Researcher: The target is a phage tail protein from Pseudomonadota: MQVTGRVFITVKGQRLRSKEGAKLRNFGEVERTGVEADTGVAGYKEATRIPEIECTLIHASDTSLSDLLNIKSENISFDTDTGRSYVLRGAWCTGAFELASGELNVKFQGMKCEEA

The starting minibinder is: SPLTRRETERFEARIQDGFQLLPRVYNRDPEKADAAVEAARRGADVQQSLAGVVQGREDASLDDFLRALDRYEREARRLAQ

Structure prediction before any mutation:
């Protein structure tokens, strides 16, 4: 099974410069198991159940960073190199932090994620 | 930082609790969909305010953050009822 790290993320018709390894989480599912992970199986505990995209952006322009932090209900496209496309609707930026000069880790969350 | 790590984690969890309510409101109740979007935007602003407080920025106010958090939480819960 090929695992692709290459995806294309588009906001407001502009393709973001993202590094490989972007993730789309909680697509199409509402997790109902709010489990306490005391012992046993669980090294796993989800703090959130909403659809999200996490990616690392290569920051080449000052204006694009500010625009990302002020996203207020945009549709975000998540297109894989395997031909699948997803749209995160009603999205906002829930966190952004600089990993290194010119690289920004960003998390978007949204109201609904749909396959296009 | 005026906040301990534990306090920060508790505030982050409260913010996320609201974010978990809003997609359900948006998807189930067309009459509340616009308000759910606005509440999510306010939640994102609260997250940014928390980050400023944690970083110790001089223009970041803990009291302003706390008021914004309370307002955001009340609105998210109101919409979800």
């Amino acid at each position: 099974m090929q695992v692709t790290g290459r995806v294309f993320i588009t906001v407001k018709g502009q393709r973001l410069r993202s590094k490989e390894g972007a993730k789309l989480r909680n697509f199409g599912e509402v997790e109902r198991t709010g489990v306490e992970a005391d012992t046993g199986v669980a090294g796993y505990k989800e703090a959130t159940r909403i659809p999200e995209i996490e990616c690392t952006l290569i920051h080449a322009s000052d204006t694009s960073l500010s625009d990302l932090l002020n996203i207020k209900s945009e549709n975000i496209s998540f297109d894989t190199d395997t031909g699948r496309s997803y749209v995160l609707r009603g999205a906002w930026c829930t966190g952004a932090f600089e990993l290194a000069s010119g690289e920004l880790n960003v998390k978007f969350q949204g109201m609904k994620c749909e396959e296009a | 930082s005026p906040l301990t790590r534990r306090e920060t984690e508790r505030f982050e969890a409260r913010i996320q609790d609201g974010f978990q309510l809003l997609p359900r409101v948006y998807n189930r109740d067309p009459e509340k969909a616009d308000a759910a979007v606005e509440a999510a935007r306010r939640g994102a602003d609260v997250q940014q305010s928390l980050a400023g407080v944690v970083q110790g920025r001089e223009d970041a106010s803990l009291d302003d953050f706390l008021r914004a958090l309370d307002r955001y939480e009340r609105e998210a819960r109101r919409l979800a009822q």

Modeller: All structures and binding outcomes here are computational predictions, and none has been measured.

Researcher: True or false: changing the binder's phenylalanine 19 to tyrosine weakens binding.

Modeller: True, predicted binding is weaker than for the starting design, our reference. Phe19, on the binder's first helix, rests against target Trp92, while the mutant has no reliable pose. Tyrosine adds only a hydroxyl, which may be costly to bury in this nonpolar contact.

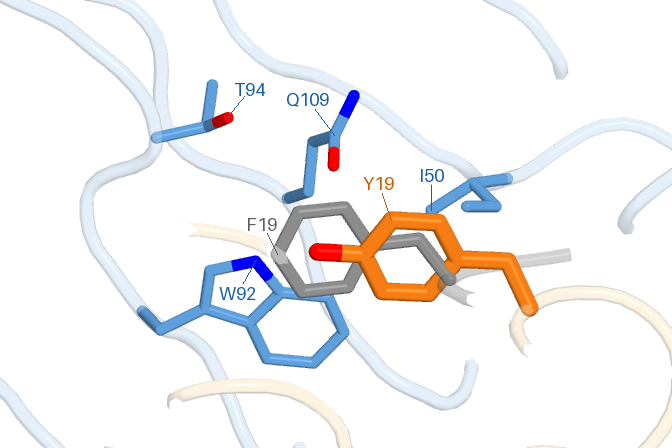
Phenylalanine 19 to tyrosine, with the old side chain gray, the new one orange, and target Ile50, Trp92, Thr94 and Gln109 blue. Only one of the repeated predictions is pictured each time, with dashes for its possible hydrogen bonds; the description keeps to bonds found in a majority of the models.

Researcher: Does changing glutamine 20 to aspartate, with alanine 36 to phenylalanine, hurt binding?

Modeller: Yes, it hurts predicted binding. Binder Gln20 lies against target Ile50, and binder Ala36, on the second helix, grazes target Met111. The mutant cannot be placed with confidence. Either a charge beside isoleucine or a bulky ring near methionine could be responsible.

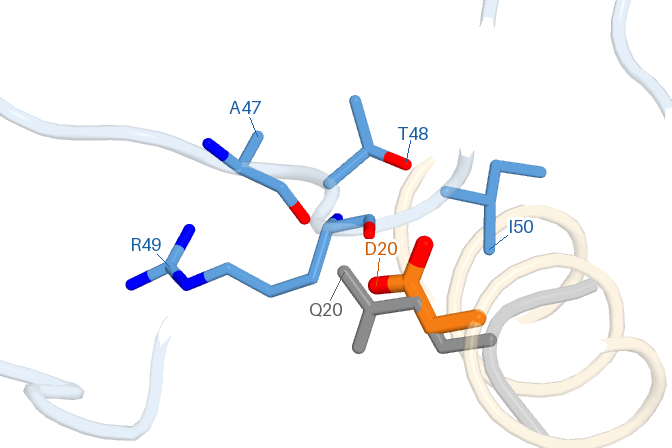
Glutamine 20 to aspartate, overlaid on the reference pose, with target Ala47, Thr48, Arg49 and Ile50.

Researcher: Changing tyrosine 26 to isoleucine would impair recognition of the target. True?

Modeller: True, recognition is expected to suffer. Binder Tyr26 leans on target Met111, and with isoleucine no dependable pose emerges. Aromatic rings pair well with methionine's sulfur, an interaction that a shorter aliphatic side chain probably cannot replace.

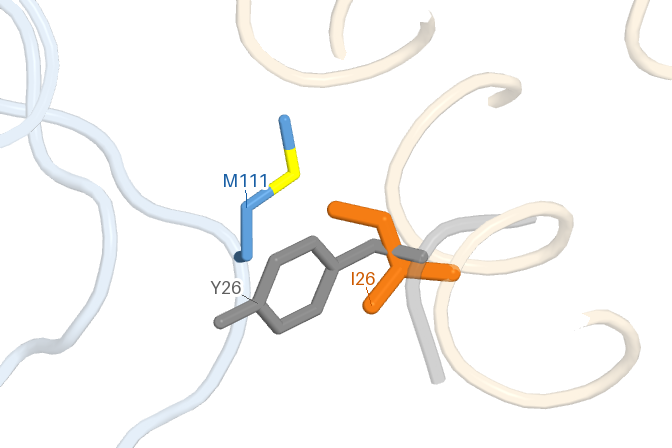
Tyrosine 26 to isoleucine, overlaid on the reference pose, with target Met111.

Researcher: Is valine 37 to alanine, with alanine 44 to glycine, bad news for binding?

Modeller: Yes, modelled binding suffers. Binder Val37 brushes target Lys72, Ser73 and Met111, while binder Ala44 skims target Trp92 and Cys93. The mutant's placement is uncertain. Both edits remove nonpolar surface, and glycine can loosen a helix, but their effects cannot be separated.

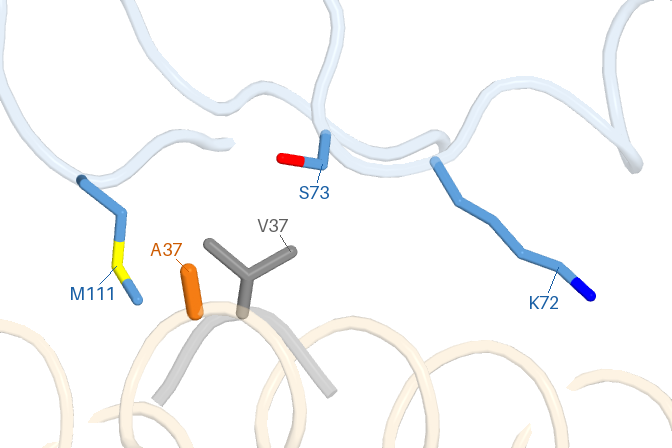
Valine 37 to alanine, with target Lys72, Ser73 and Met111.

Researcher: After changing tyrosine 26 to valine, how does the binder compare with the reference?

Modeller: It is predicted to bind worse. The ring that meets target Met111 is gone, and no convincing pose remains. Valine, like isoleucine, is short and branches near the backbone, so both results suggest that this position needs reach or an aromatic face.

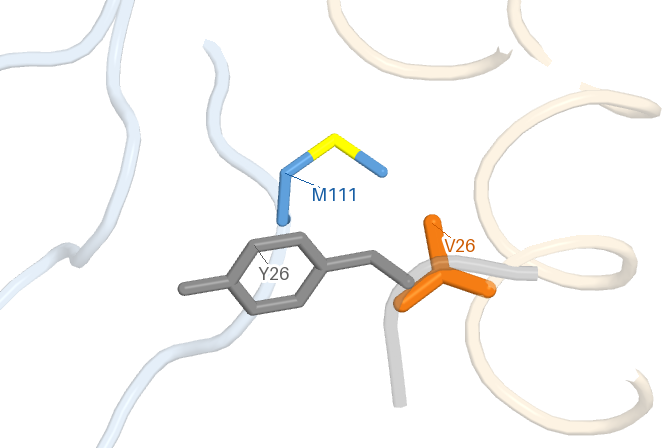
Tyrosine 26 to valine, with target Met111.

Researcher: True or false: changing alanine 40 to asparagine makes a weaker binder.

Modeller: True, it is computed to be weaker. The methyl group of binder Ala40 sits against target Trp92, whereas the mutant has no well-defined docking. A larger, polar amide may lack both room and hydrogen-bond partners there.

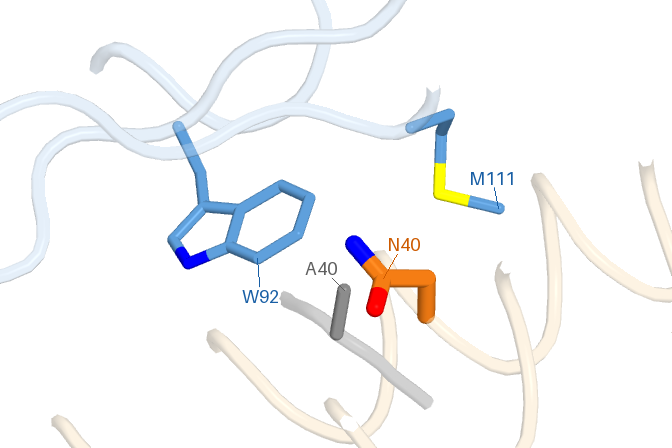
Alanine 40 to asparagine, with target Trp92 and Met111.

Researcher: Does changing leucine 22 to phenylalanine, with asparagine 27 to tyrosine, hurt binding?

Modeller: Yes, predicted binding falls. Binder Leu22 contacts target Met111, while binder Asn27 hydrogen-bonds to that methionine's backbone and lies against target Lys112. The mutant yields no trustworthy pose. The rings could crowd this patch, or losing the amide could matter, and neither edit can be singled out.

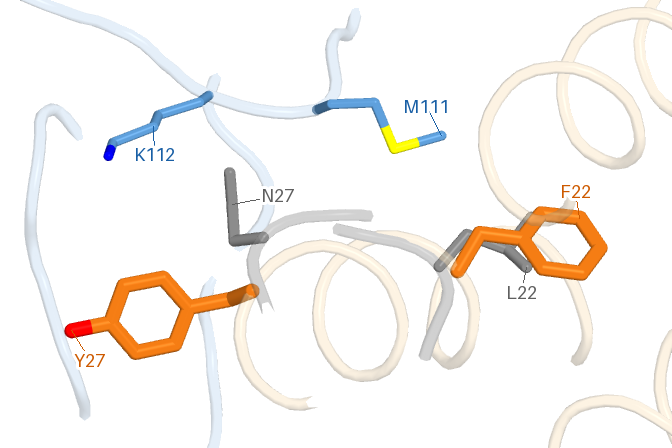
Asparagine 27 to tyrosine and leucine 22 to phenylalanine, with target Met111 and Lys112.

Researcher: Changing valine 37 to phenylalanine would impair recognition. True?

Modeller: True, modelled recognition is impaired. Binder Val37 only lightly touches target Lys72, Ser73 and Met111, yet with phenylalanine the bound arrangement becomes unclear. A loose contact evidently need not mean there is room for a rigid ring.

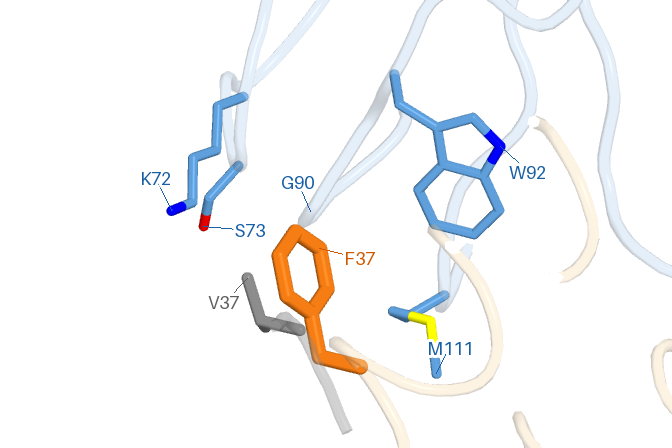
Valine 37 to phenylalanine, with target Lys72, Ser73, Gly90, Trp92 and Met111.

Researcher: Frankly, is phenylalanine 19 to leucine bad news for binding?

Modeller: No, good news: predicted binding rises, and this mutant becomes the reference. Binder Leu19 rests on target Trp92 just as phenylalanine does, so the contacts alone do not explain the gain. Given the tyrosine result, a compact, fully nonpolar side chain may simply fit better.

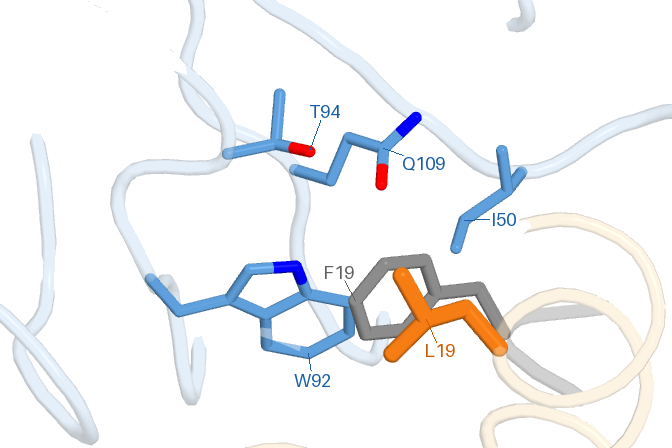
Phenylalanine 19 to leucine, with target Ile50, Trp92, Thr94 and Gln109.

Researcher: After changing glutamine 20 to lysine, how does binding compare with the new reference?

Modeller: It is predicted to be comparable, so glutamine stays. In this reference, binder Gln20 just grazes target Ala47, Thr48 and Ile50. Lysine settles against that isoleucine, presumably through its hydrocarbon stem, without a clear benefit.

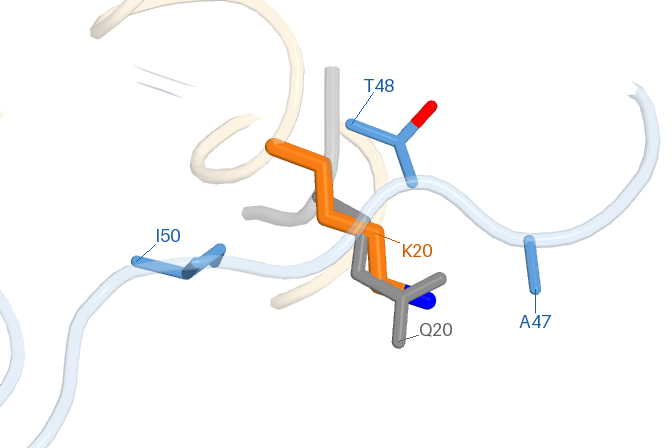
Glutamine 20 to lysine, with target Ala47, Thr48 and Ile50.

Researcher: True or false: changing proline 23 to leucine, with asparagine 27 to alanine, weakens binding.

Modeller: True, computed binding weakens. Binder Pro23 contacts target Ile50 and Met111, whereas leucine meets target Thr48 and Met111. Binder Ala27 makes no lasting contact, giving up the hydrogen bond to target Met111 and the contact with Lys112.

The whole pose also shifts. Binder Leu19 moves from target Trp92 to Ile50, and binder Ala40 picks up target Met111. Binder Gln16 loses its hydrogen bond to target Gln109, and binder Asp45 its salt bridge to target Lys72. Leucine's bulk, the missing amide or both could cause the slip.

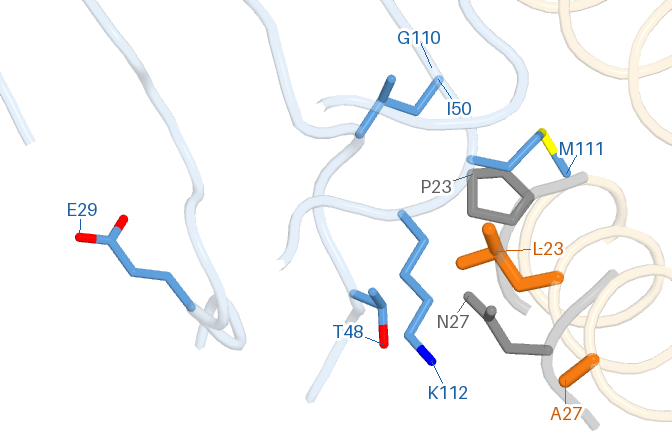
Proline 23 to leucine and asparagine 27 to alanine, with target Glu29, Thr48, Ile50, Met111 and Lys112.

Researcher: Does changing proline 23 to valine hurt binding?

Modeller: No, it is predicted to help, and valine joins the reference. Binder Val23 keeps proline's contacts with target Ile50 and Met111 and adds target Glu29 and Thr48. Binder Asn27 now reaches that glutamate too. Valine probably fills this site more fully, and it restores a backbone NH that may steady the helix.

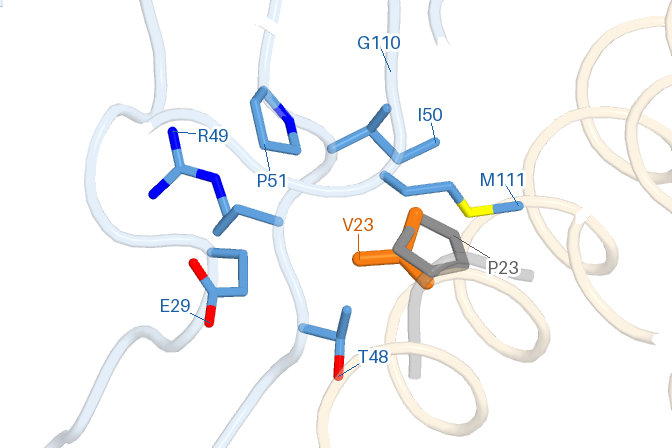
Proline 23 to valine, with target Glu29, Thr48, Ile50 and Met111.

Researcher: Changing leucine 19 to aspartate, with glutamine 20 to methionine, would impair recognition. True?

Modeller: True, predicted recognition is severely impaired. In the reference, binder Leu19 and Gln20 lie against target Trp92 and Ile50 respectively, but the mutant finds no credible pose. Burying a carboxylate against tryptophan is the likelier problem, although the paired edits leave that unproven.

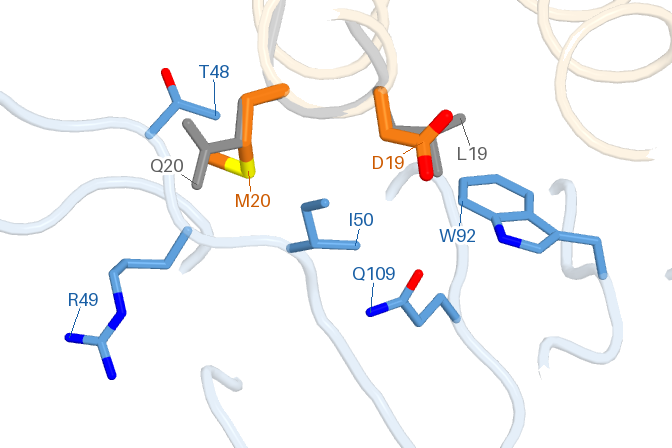
Leucine 19 to aspartate and glutamine 20 to methionine, overlaid on the reference pose, with target Thr48, Ile50, Trp92 and Gln109.

Researcher: Is valine 23 to asparagine bad news for binding?

Modeller: Yes, modelled binding suffers greatly. Binder Val23 nestles among target Glu29, Thr48, Ile50 and Met111, while the mutant cannot be reliably positioned. The two side chains are similar in size, which points to polarity: an amide would shed water for little return beside isoleucine and methionine.

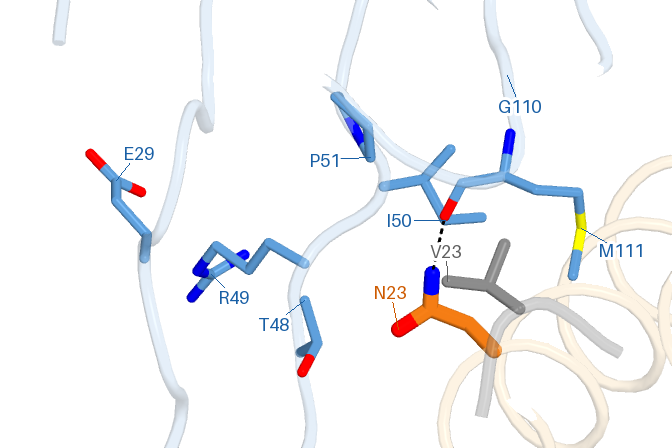
Valine 23 to asparagine, with target Glu29, Thr48, Ile50 and Met111.

Researcher: After changing alanine 36 to leucine, how does the binder compare with the reference?

Modeller: It is expected to bind worse. Like alanine, binder Leu36 only brushes target Met111. Meanwhile binder Gln16 loses its hydrogen bond to target Gln109, and binder Asn27 loses both its contact with target Glu29 and its bond to the target's Met111 backbone. The added bulk may nudge these polar partners out of alignment.

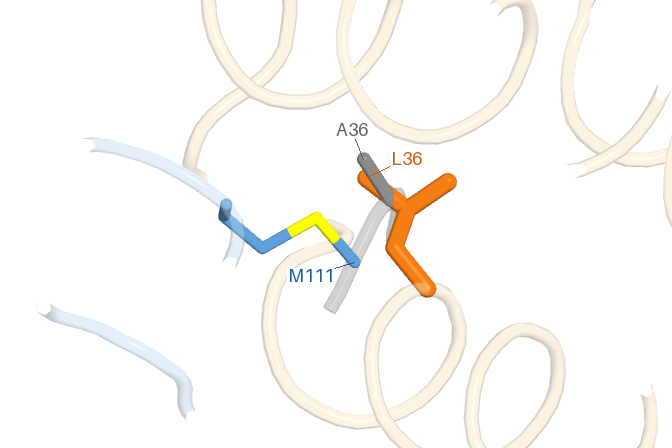
Alanine 36 to leucine, with target Met111.

Researcher: True or false: changing arginine 24 to leucine, with valine 37 to leucine, makes a weaker binder.

Modeller: False, it is predicted to be stronger, and both edits carry forward. Binder Leu24 keeps arginine's contact with target Thr48. Binder Val37 sits against target Met111 in the reference, whereas leucine only skims target Ser73, Gly90 and Met111.

The new contacts are mostly elsewhere. Binder Ala40 meets target Met111, and target Lys72 trades its contact with binder Arg41 for one with binder Ala44 and a hydrogen bond to binder Gln48. The second helix may seat better, but neither edit alone can be credited.

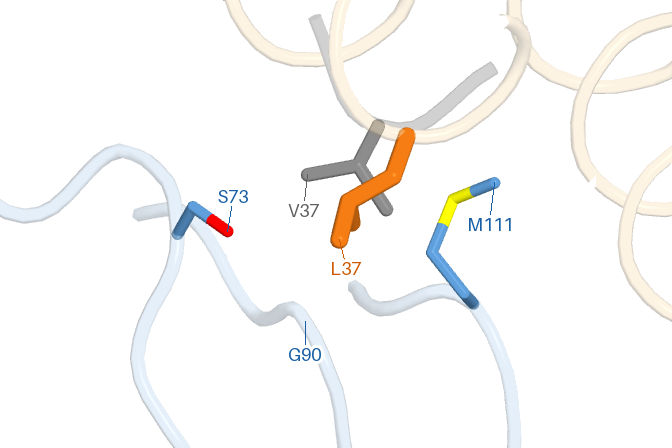
Valine 37 to leucine, with target Ser73, Gly90 and Met111.

Researcher: Does changing lysine 32 to arginine, with aspartate 45 to serine, hurt binding?

Modeller: No, it helps computed binding, and both edits enter the reference. Binder position 32 has no persistent target contact with either residue. Binder Ser45 stays against target Lys72, replacing aspartate's salt bridge with a hydrogen bond, and binder Gln48 now also rests on that lysine. A small neutral partner may let the lysine settle better, though an indirect contribution from arginine remains possible.

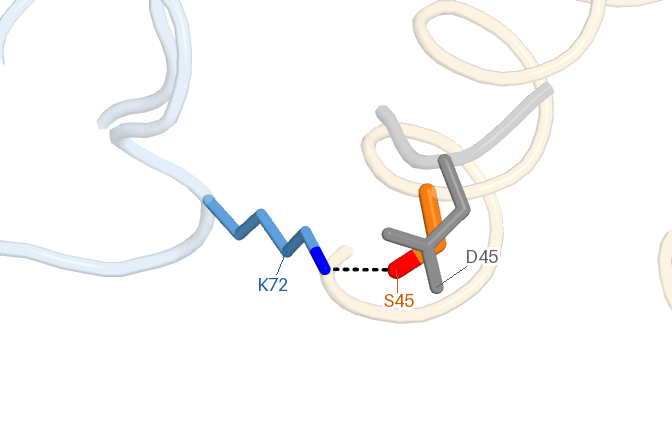
Aspartate 45 to serine, with target Lys72.

Researcher: Changing valine 53 to isoleucine, with glutamate 58 to proline, would impair recognition. True?

Modeller: Not true; predicted recognition holds about steady, and the reference is unchanged. Binder position 53 is on the second helix and 58 is in a loop. Neither engages the target consistently before or after, which fits the neutral result.

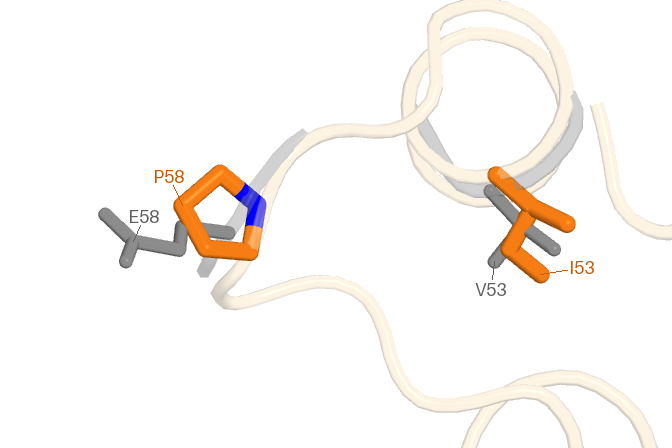
Valine 53 to isoleucine and glutamate 58 to proline, with no target residue close enough to draw.

Researcher: Which design comes out best overall?

Modeller: The one combining phenylalanine 19 to leucine, proline 23 to valine, arginine 24 to leucine, lysine 32 to arginine, valine 37 to leucine and aspartate 45 to serine. It is predicted to bind far better than the start, with a confidently modelled interface. Its sequence is: SPLTRRETERFEARIQDGLQLLVLVYNRDPERADAALEAARRGASVQQSLAGVVQGREDASLDDFLRALDRYEREARRLAQ

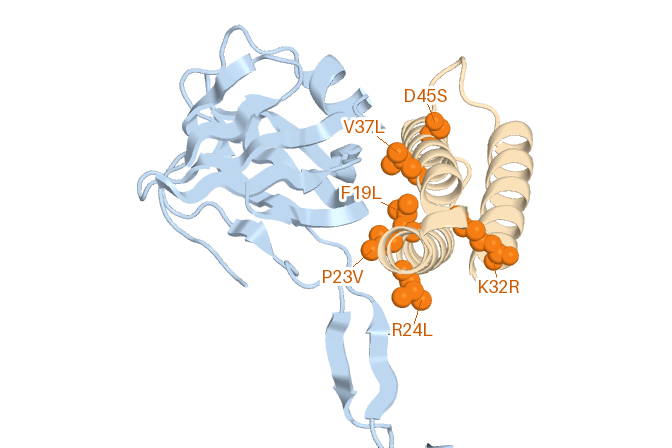
The final complex, with the target pale blue, the binder pale orange and the side chains that differ from the start as orange spheres.

Researcher: What does this target want from a binder?

Modeller: The predictions favor compact nonpolar side chains against the target's Ile50, Trp92 and Met111. On the binder's first helix, the clearest choices are leucine at 19, against the tryptophan, and valine at 23, against the isoleucine and methionine. They also favor keeping binder Tyr26 against target Met111 and Lys112, along with the amides of binder Gln16 and Asn27, which hydrogen-bond to target Gln109 and the Met111 backbone respectively.

On the second helix, the favored design keeps alanine at 36, 40 and 44 and offers neutral polar groups further along. Binder Ser45 hydrogen-bonds to target Lys72, while binder Gln47 and Gln48 bond to the backbones of target Cys93 and Leu69. Support for binder Leu24, Arg32, Leu37 and Ser45 comes only from paired edits.

The predictions argue against polar side chains at binder positions 19, 23 and 40, short branched ones at 26, extra bulk at 36 and an aromatic ring at 37.